Side-chain replacements in a minibinder against LYR motif-containing protein 2

The target was LYR motif-containing protein 2 from Mesangiospermae.

Target sequence: MDLQDFLIRARIFKLYRQALRVAARAPPPARGELRQTIRQEIEINRNCNDKQRIRFLISEGLEKLKRLDEMLDMQGH

Starting binder sequence: MSLEEAAEELEEIAEEALEELKGNPELVRRVRRIRSLGRRILDAAEDEDPEREGAAIEIILFLQWLLENIIEEGAN

Modelled complex:
């Protein structure tokens, strides 16, 4: 794994960590299952060796990371 | 984009995923769980607080992303 792949992977896991923070603000009935679902998906992606899937996640994660950052800035936290 | 529009799009992505992945019971189960979460978030989200509605929208957009990941996993 070269440096660029490492940095992009780190941004994807940052996206998952931010998603867990947002999940804490979910409506109470869904909060527990949402957090559990996010953690299961993190574990699956952490063990993934499929280069095509990694490229897909990098592309999608960069876009979602940008949107999450914009939402957090607007909320003034 | 409204909460209902985001939830509707989630349902559409989930239906596509279920058709694409119908030969893989484990992936289908994950798709159904995410679809169920989206429905619960829509049902539980109230219209009285713009910050809570904004958070609900963001969560549903993240669930859409999870579904796209599962579809890609099944394509390999």
């Amino acid at each position: 794994m070269d440096l660029q792949d490492f940095l992009i992977r780190a941004r994807i896991f940052k996206l998952y960590r931010q998603a867990l923070r947002v999940a804490a603000r979910a409506p109470p009935p869904a909060r527990g299952e949402l957090r559990q679902t996010i953690r299961q998906e993190i574990e699956i992606n952490r063990n993934c060796n499929d280069k095509q899937r990694i490229r897909f996640l990098i592309s999608e994660g960069l876009e979602k990371l940008k949107r999450l950052d914009e939402m957090l800035d607007m909320q003034g936290h | 984009m409204s909460l209902e529009e985001a939830a509707e799009e989630l349902e559409e992505i989930a239906e596509e995923a279920l058709e694409e992945l119908k030969g893989n019971p484990e992936l289908v189960r994950r798709v159904r769980r995410i679809r169920s979460l989206g429905r619960r978030i829509l049902d539980a989200a109230e219209d009285e607080d713009p910050e809570r509605e904004g958070a609900a929208i963001e969560i549903i957009l993240f669930l859409q992303w999870l579904l796209e990941n599962i579809i890609e996993e099944g394509a390999n």

All structures and effects on binding were predicted, and none was tested by experiment.

The first mutant changed binder Trp65 to Glu, in helix 3. The starting design had no reliable placement on the target, so the tryptophan's partners were unknown. The mutant was inferior by the score and was dropped. It could not be placed reliably either, leaving no contacts to explain the result.

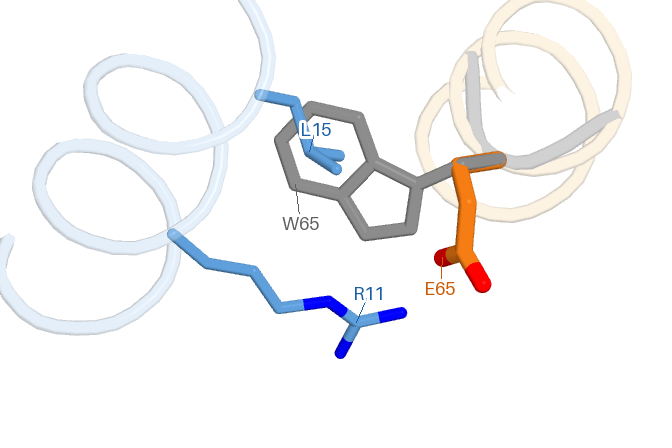
Trp65 to Glu near target Arg11 and Leu15, with the old binder laid onto the new pose, the old side chain gray, the new one orange and target residues blue. Dashes in these pictures mark polar contacts in a single prediction; the description keeps to bonds found in a majority of the models.

Next came Arg40 to Thr, in binder helix 2, again with no dependable contacts for the old residue. This mutant was superior by the score and became the best design so far. The binder now had a defined position, with Thr40 against target Pro29 and Ala30. A short side chain probably suited these small nonpolar residues better than a long, charged one.

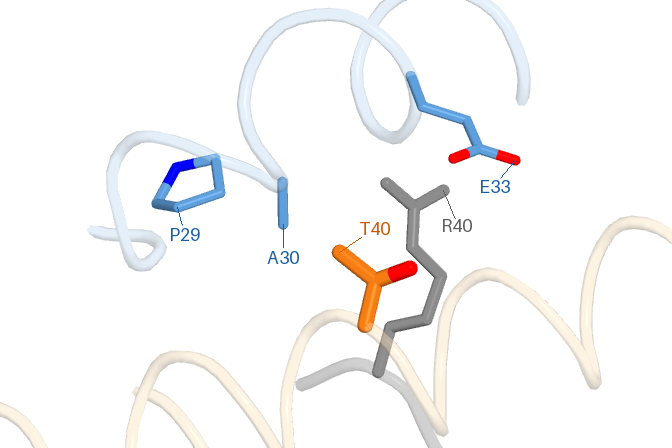
Arg40 to Thr, with target Pro29, Ala30 and Glu33.

In helix 3, binder Glu58 lay against target Leu68 and Met71. Changing Glu58 to Ala proved superior by the score, and the replacement was kept. Alanine met target Leu68 and Leu72, while binder Ala55 gained contact with target Arg25 and binder Phe62 with target Leu68. Removing a charge from a hydrophobic patch likely let the helix settle more closely.

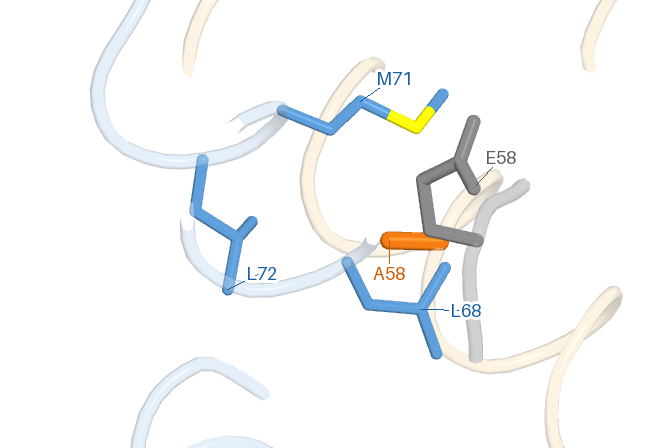
Glu58 to Ala, with target Leu68, Met71 and Leu72.

Leu37 to Tyr altered a binder helix 2 residue that rested on target Glu33, Leu34 and Thr37. By the score, the mutant was far inferior to the best design so far, and leucine stayed. The binder no longer had a trustworthy placement, suggesting that the site could not accommodate a bulky ring with a polar tip.

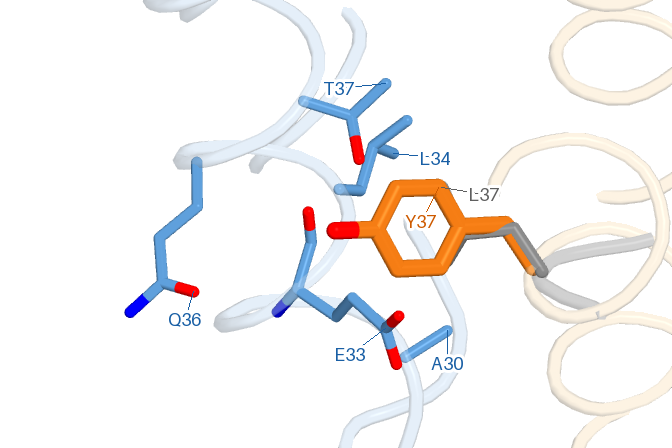
Leu37 to Tyr, laid onto the earlier design's pose, with target Glu33, Leu34 and Thr37.

Binder Ala44, further along helix 2, touched target Pro27 and Pro29. Changing Ala44 to Met left the score about level, so alanine remained. Methionine also reached target Ala30, and binder Ile34 met target Glu41. However, binder Thr40 and Ile41 lost target Ala30, and Ile41 lost target Pro27 too. The larger side chain apparently took over its neighbors' contacts for no net gain.

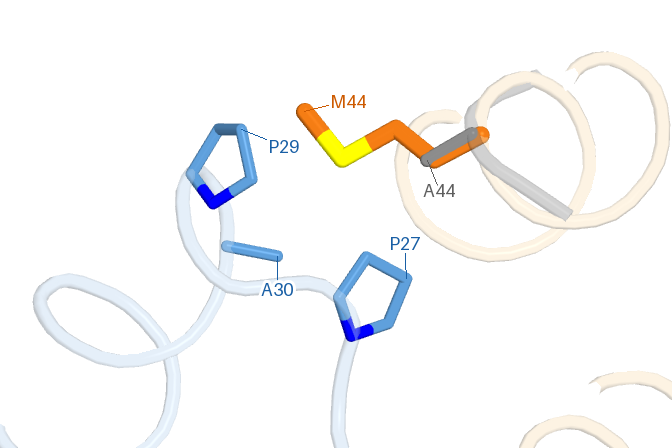
Ala44 to Met, with target Pro27, Pro29 and Ala30.

Glu73 to Ser shortened a binder helix 3 residue that only grazed target Ile44 and Arg53. The mutant was comparable by the score and was not adopted. Serine kept a faint contact with target Arg53, so this position probably contributed little with either side chain.

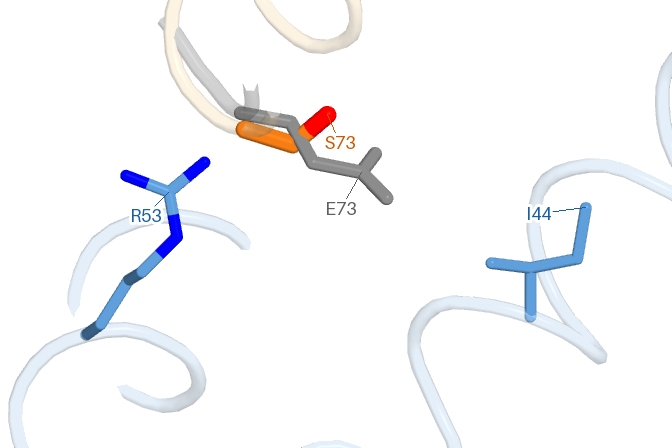
Glu73 to Ser, with target Ile44 and Arg53.

Binder Leu63, in helix 3, just brushed target Leu34. The Leu63 to Ala mutant was inferior by the score and was discarded. Alanine had no lasting target contact, binder Ile41 lost target Ala30, and binder Ala58 lost target Leu68. Losses on both helices suggested that the leucine helped hold them in position, despite touching the target so little.

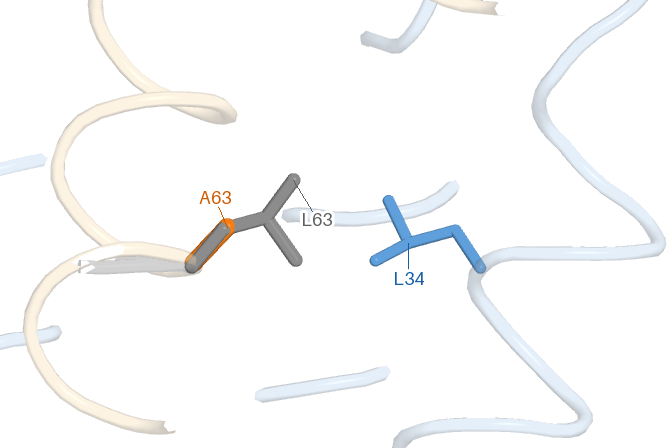
Leu63 to Ala, with target Leu34.

Phe62 to Arg replaced a ring on binder helix 3 that sat against target Ile38, Leu65 and Leu68. The result was far inferior by the score, and phenylalanine was retained. No reliable binding arrangement remained, probably because burying a charge among these hydrocarbon side chains was too costly.

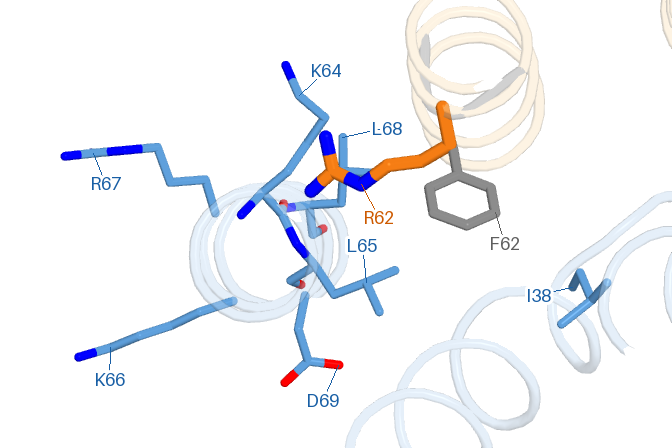
Phe62 to Arg, laid onto the earlier design's pose, with target Ile38, Leu65 and Leu68.

On the same helix, binder Ile59 contacted target Ala26 and Leu34. Changing Ile59 to Val gave a mutant that was superior by the score and was carried forward. Valine kept target Ala26 but gave up Leu34, and binder Arg33 came to rest on target Thr37. Trimming one carbon may have eased crowding and let helix 2 draw closer.

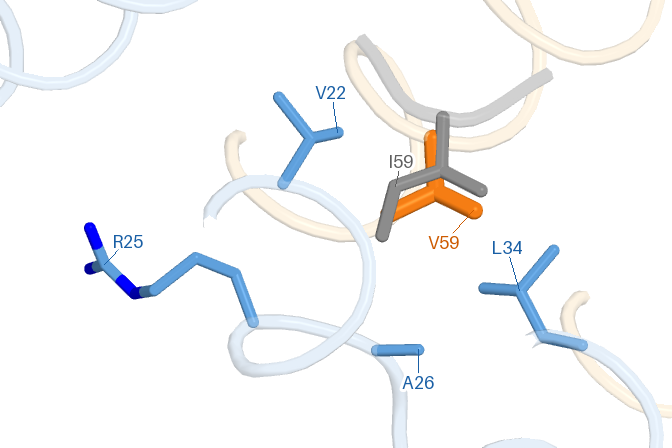
Ile59 to Val, with target Val22, Arg25, Ala26 and Leu34.

One mutant combined Leu37 to Ile and Ala45 to Glu in binder helix 2 with Gly54 to Ala in helix 3. Leu37 lay on target Glu33, Leu34 and Thr37, Ala45 skimmed target Pro27, and Gly54 skimmed target Met71, Leu72 and Gln75. The combination roughly tied with the best design so far and was set aside. Ile37 and Glu45 kept the old partners and Ala54 pressed against target Gln75, while binder Arg33 no longer rested on target Thr37. Small gains and losses may have canceled.

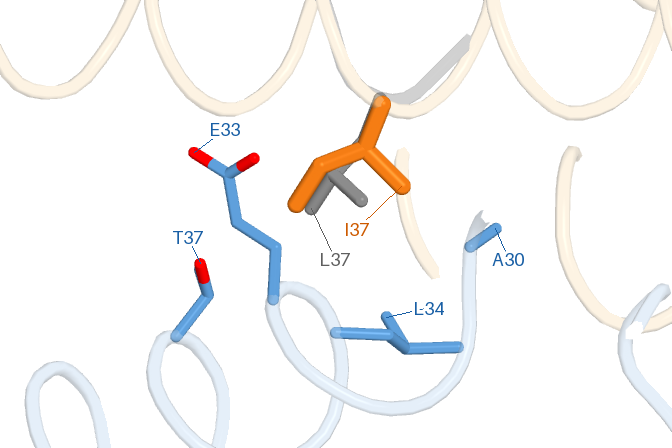
Leu37 to Ile, with target Ala30, Glu33, Leu34 and Thr37.

Ala45 to Glu was then made alone, where the binder's alanine lightly touched target Pro27. The score was essentially unchanged, and alanine stayed. Glutamate made the same marginal contact, consistent with an exposed position where a charge could remain in water.

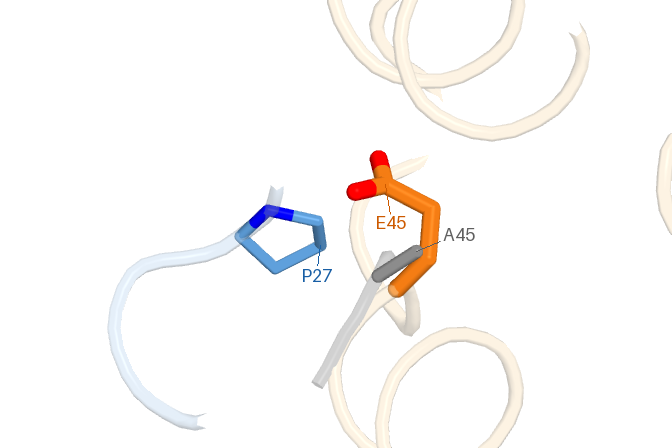
Ala45 to Glu, with target Pro27.

Another mutant joined Arg33 to Lys in binder helix 2 with Glu51 to Asp and Leu66 to Tyr in helix 3. Arg33 had a salt bridge to target Glu33, contact with Thr37 and a hydrogen bond to Gln40. Binder Glu51 had no steady partner, and Leu66 leaned on target Glu41. This set was far inferior by the score and was rejected.

Lys33 only grazed target Thr37 and Gln40, Asp51 stayed free, and Tyr66 hydrogen-bonded to target Glu41 and Asn45. Binder Ala56, Asn69 and Glu73 gained contacts, while binder Thr40, Ile41 and Phe62 lost target Pro29, Ala30 and Ile38, respectively. Losing arginine's polar bonds was a plausible cause, but the replacements could not be judged separately.

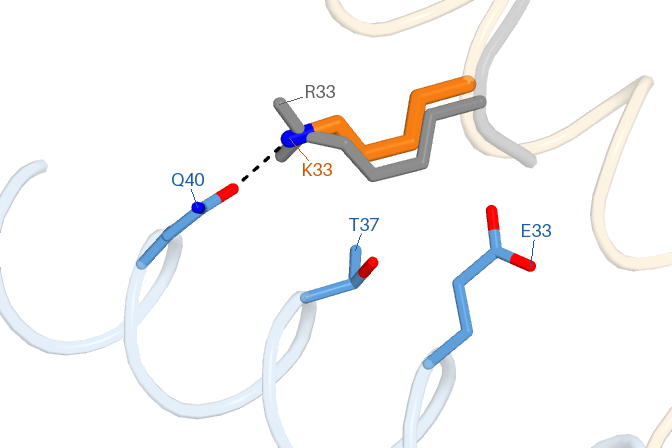
Arg33 to Lys, with target Glu33, Thr37 and Gln40.

Glu51 to Ala removed a charge from binder helix 3, at a residue with no persistent target contact. The mutant was on a par with the best design so far, which kept its glutamate. Alanine merely brushed target Gln75, suggesting that little depended on this side chain at that stage.

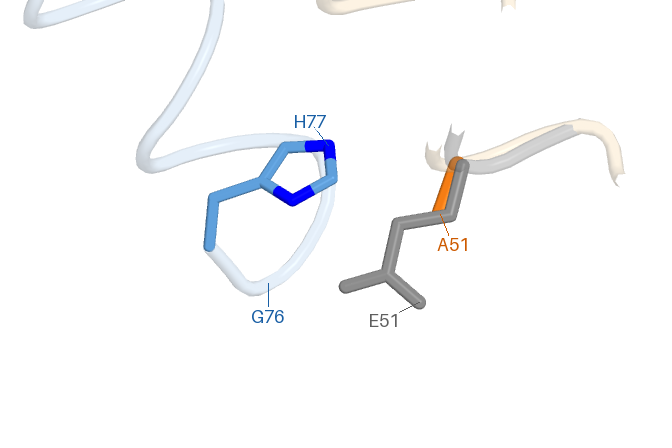
Glu51 to Ala, with target Gly76 and His77.

Near the end of helix 3, binder Glu72 made glancing contact with target Arg53 and Leu57. By the score, Glu72 to Arg was superior, and it entered the best design so far. Arginine formed a salt bridge with target Glu60. Its length and positive charge likely let it use an acidic partner that glutamate would have repelled.

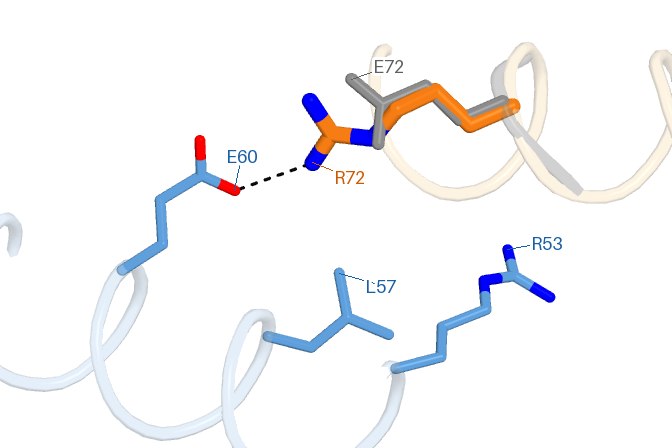
Glu72 to Arg, with target Arg53, Leu57 and Glu60.

Leu37 to Ile was next made by itself, with the binder's leucine still against target Glu33, Leu34 and Thr37. The two designs were about equal by the score, so the replacement was not taken up. Isoleucine touched the same residues. Together with the tyrosine result, this suggested that moderate size and aliphatic character mattered more than branching.

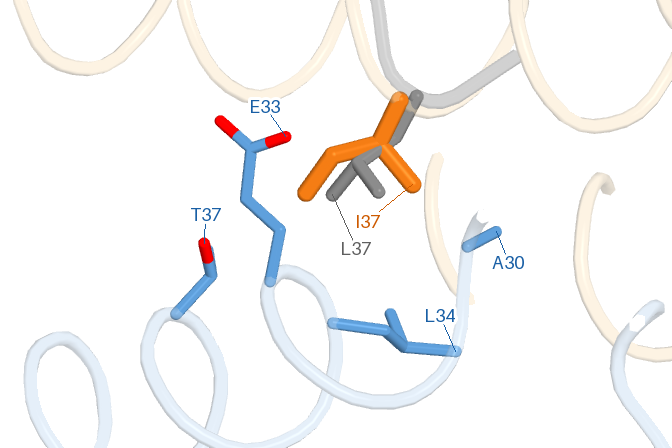
Leu37 to Ile, with target Ala30, Glu33, Leu34 and Thr37.

Binder Leu66, in helix 3, by now only skimmed target Glu41. Changing Leu66 to Phe made no appreciable difference to the score, and leucine remained. The ring lay against target Ile38 and Glu41, but binder Phe62 lost its own contact with Ile38. As at position 44, a larger residue seemed to gain at a neighbor's expense.

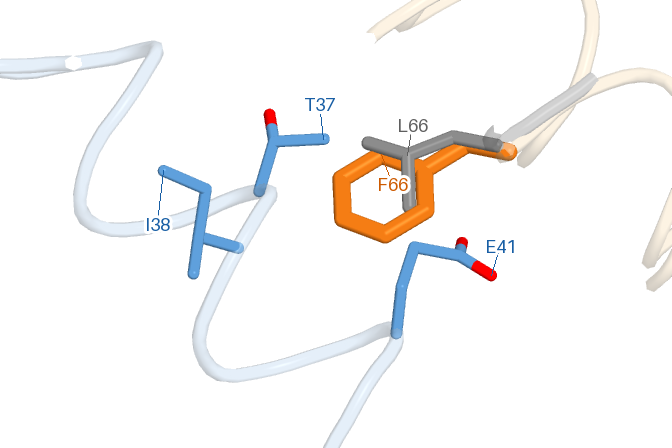
Leu66 to Phe, with target Thr37, Ile38 and Glu41.

Arg33 to Tyr changed the binder helix 2 residue that now held a salt bridge to target Glu33 and hydrogen bonds to target Gln36, Thr37 and Gln40. The mutant came out inferior by the score, so arginine was kept. Tyrosine made only faint contact with target Glu33, Gln36 and Thr37, and binder Leu37 lost target Thr37. A neutral ring probably could not replace arginine's charged, branched group of hydrogen-bond donors, whose bonds lysine had also failed to preserve.

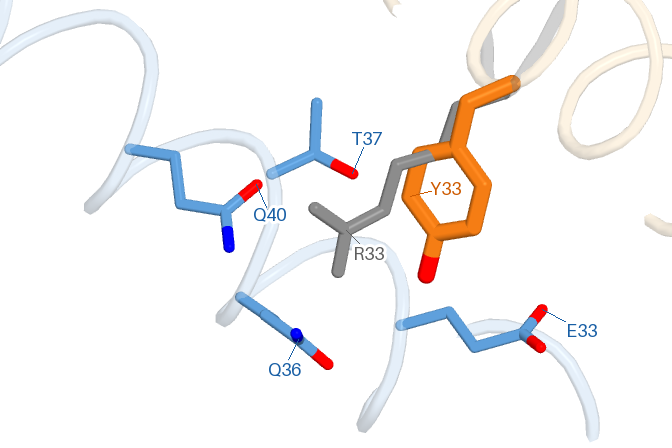
Arg33 to Tyr, with target Glu33, Gln36, Thr37 and Gln40.

A further mutant combined Leu37 to Ile in binder helix 2 with Glu53 to Arg and Phe62 to Leu in helix 3. Leu37 touched target Glu33, Leu34 and Thr37, Glu53 had no stable partner, and Phe62 lay among target Ala19, Ile38, Leu65 and Leu68. The combination was superior by the score, and all three replacements were kept.

Ile37 retained the same partners, binder Arg53 stayed free, and Leu62 met target Val22 and Ile38. Binder Trp65 gained target Leu15 and Leu57 while no longer lying against Glu60, and binder Asn76 hydrogen-bonded to target Arg53. A smaller, still hydrophobic residue at 62 may have let helix 3 reseat. Leu37 to Ile had been neutral alone, but neither of the other replacements was isolated, so the credit belonged to the set.

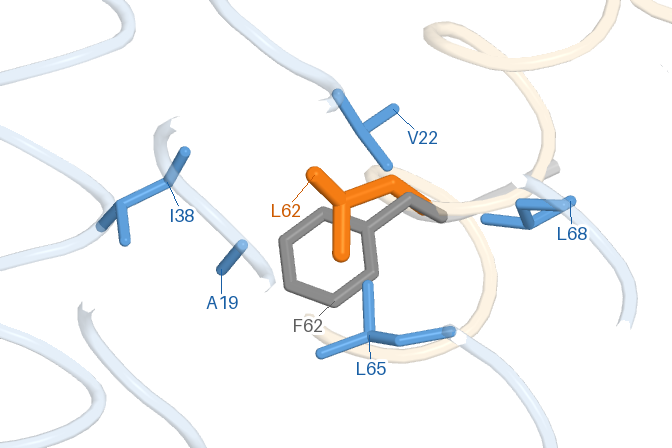
Phe62 to Leu, with target Ala19, Val22, Ile38, Leu65 and Leu68.

That mutant was the best overall, far superior to the start by the score and with a confidently predicted interface. It carried Leu37 to Ile, Arg40 to Thr, Glu53 to Arg, Glu58 to Ala, Ile59 to Val, Phe62 to Leu and Glu72 to Arg.

Final binder sequence: MSLEEAAEELEEIAEEALEELKGNPELVRRVRRIRSIGRTILDAAEDEDPERRGAAIAVILLLQWLLENIIREGAN

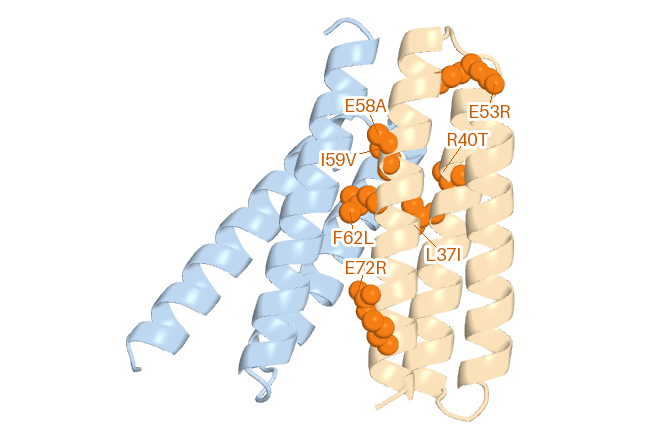
The final complex, with the target pale blue, the binder pale orange and side chains that differ from the start as orange spheres.

For this target, the predictions favored a hydrophobic center of modestly sized side chains on binder helices 2 and 3. That meant leucine or isoleucine at 37 against target Leu34 and Thr37, a short residue at 40 against target Pro29 and Ala30, alanine at 58 by target Leu72, valine at 59 by target Ala26, and a nonpolar residue at 62 against target Ile38. Binder Trp65 extended this surface over target Leu15, Leu57, Gly61 and Lys64, and binder Leu63 appeared to support it. Around the center, they favored arginine at 33 for target Glu33 and its polar neighbors, and arginine at 72 for target Glu60.

The predictions disfavored the charged residues tried at binder positions 40, 58 and 62 and, less certainly, 65, as well as tyrosine at 33 or 37 and alanine at 63. They gave no reward for larger residues at 44 or 66 that took over a neighbor's contacts, or for the replacements tried singly at the peripheral positions 45, 51 and 73.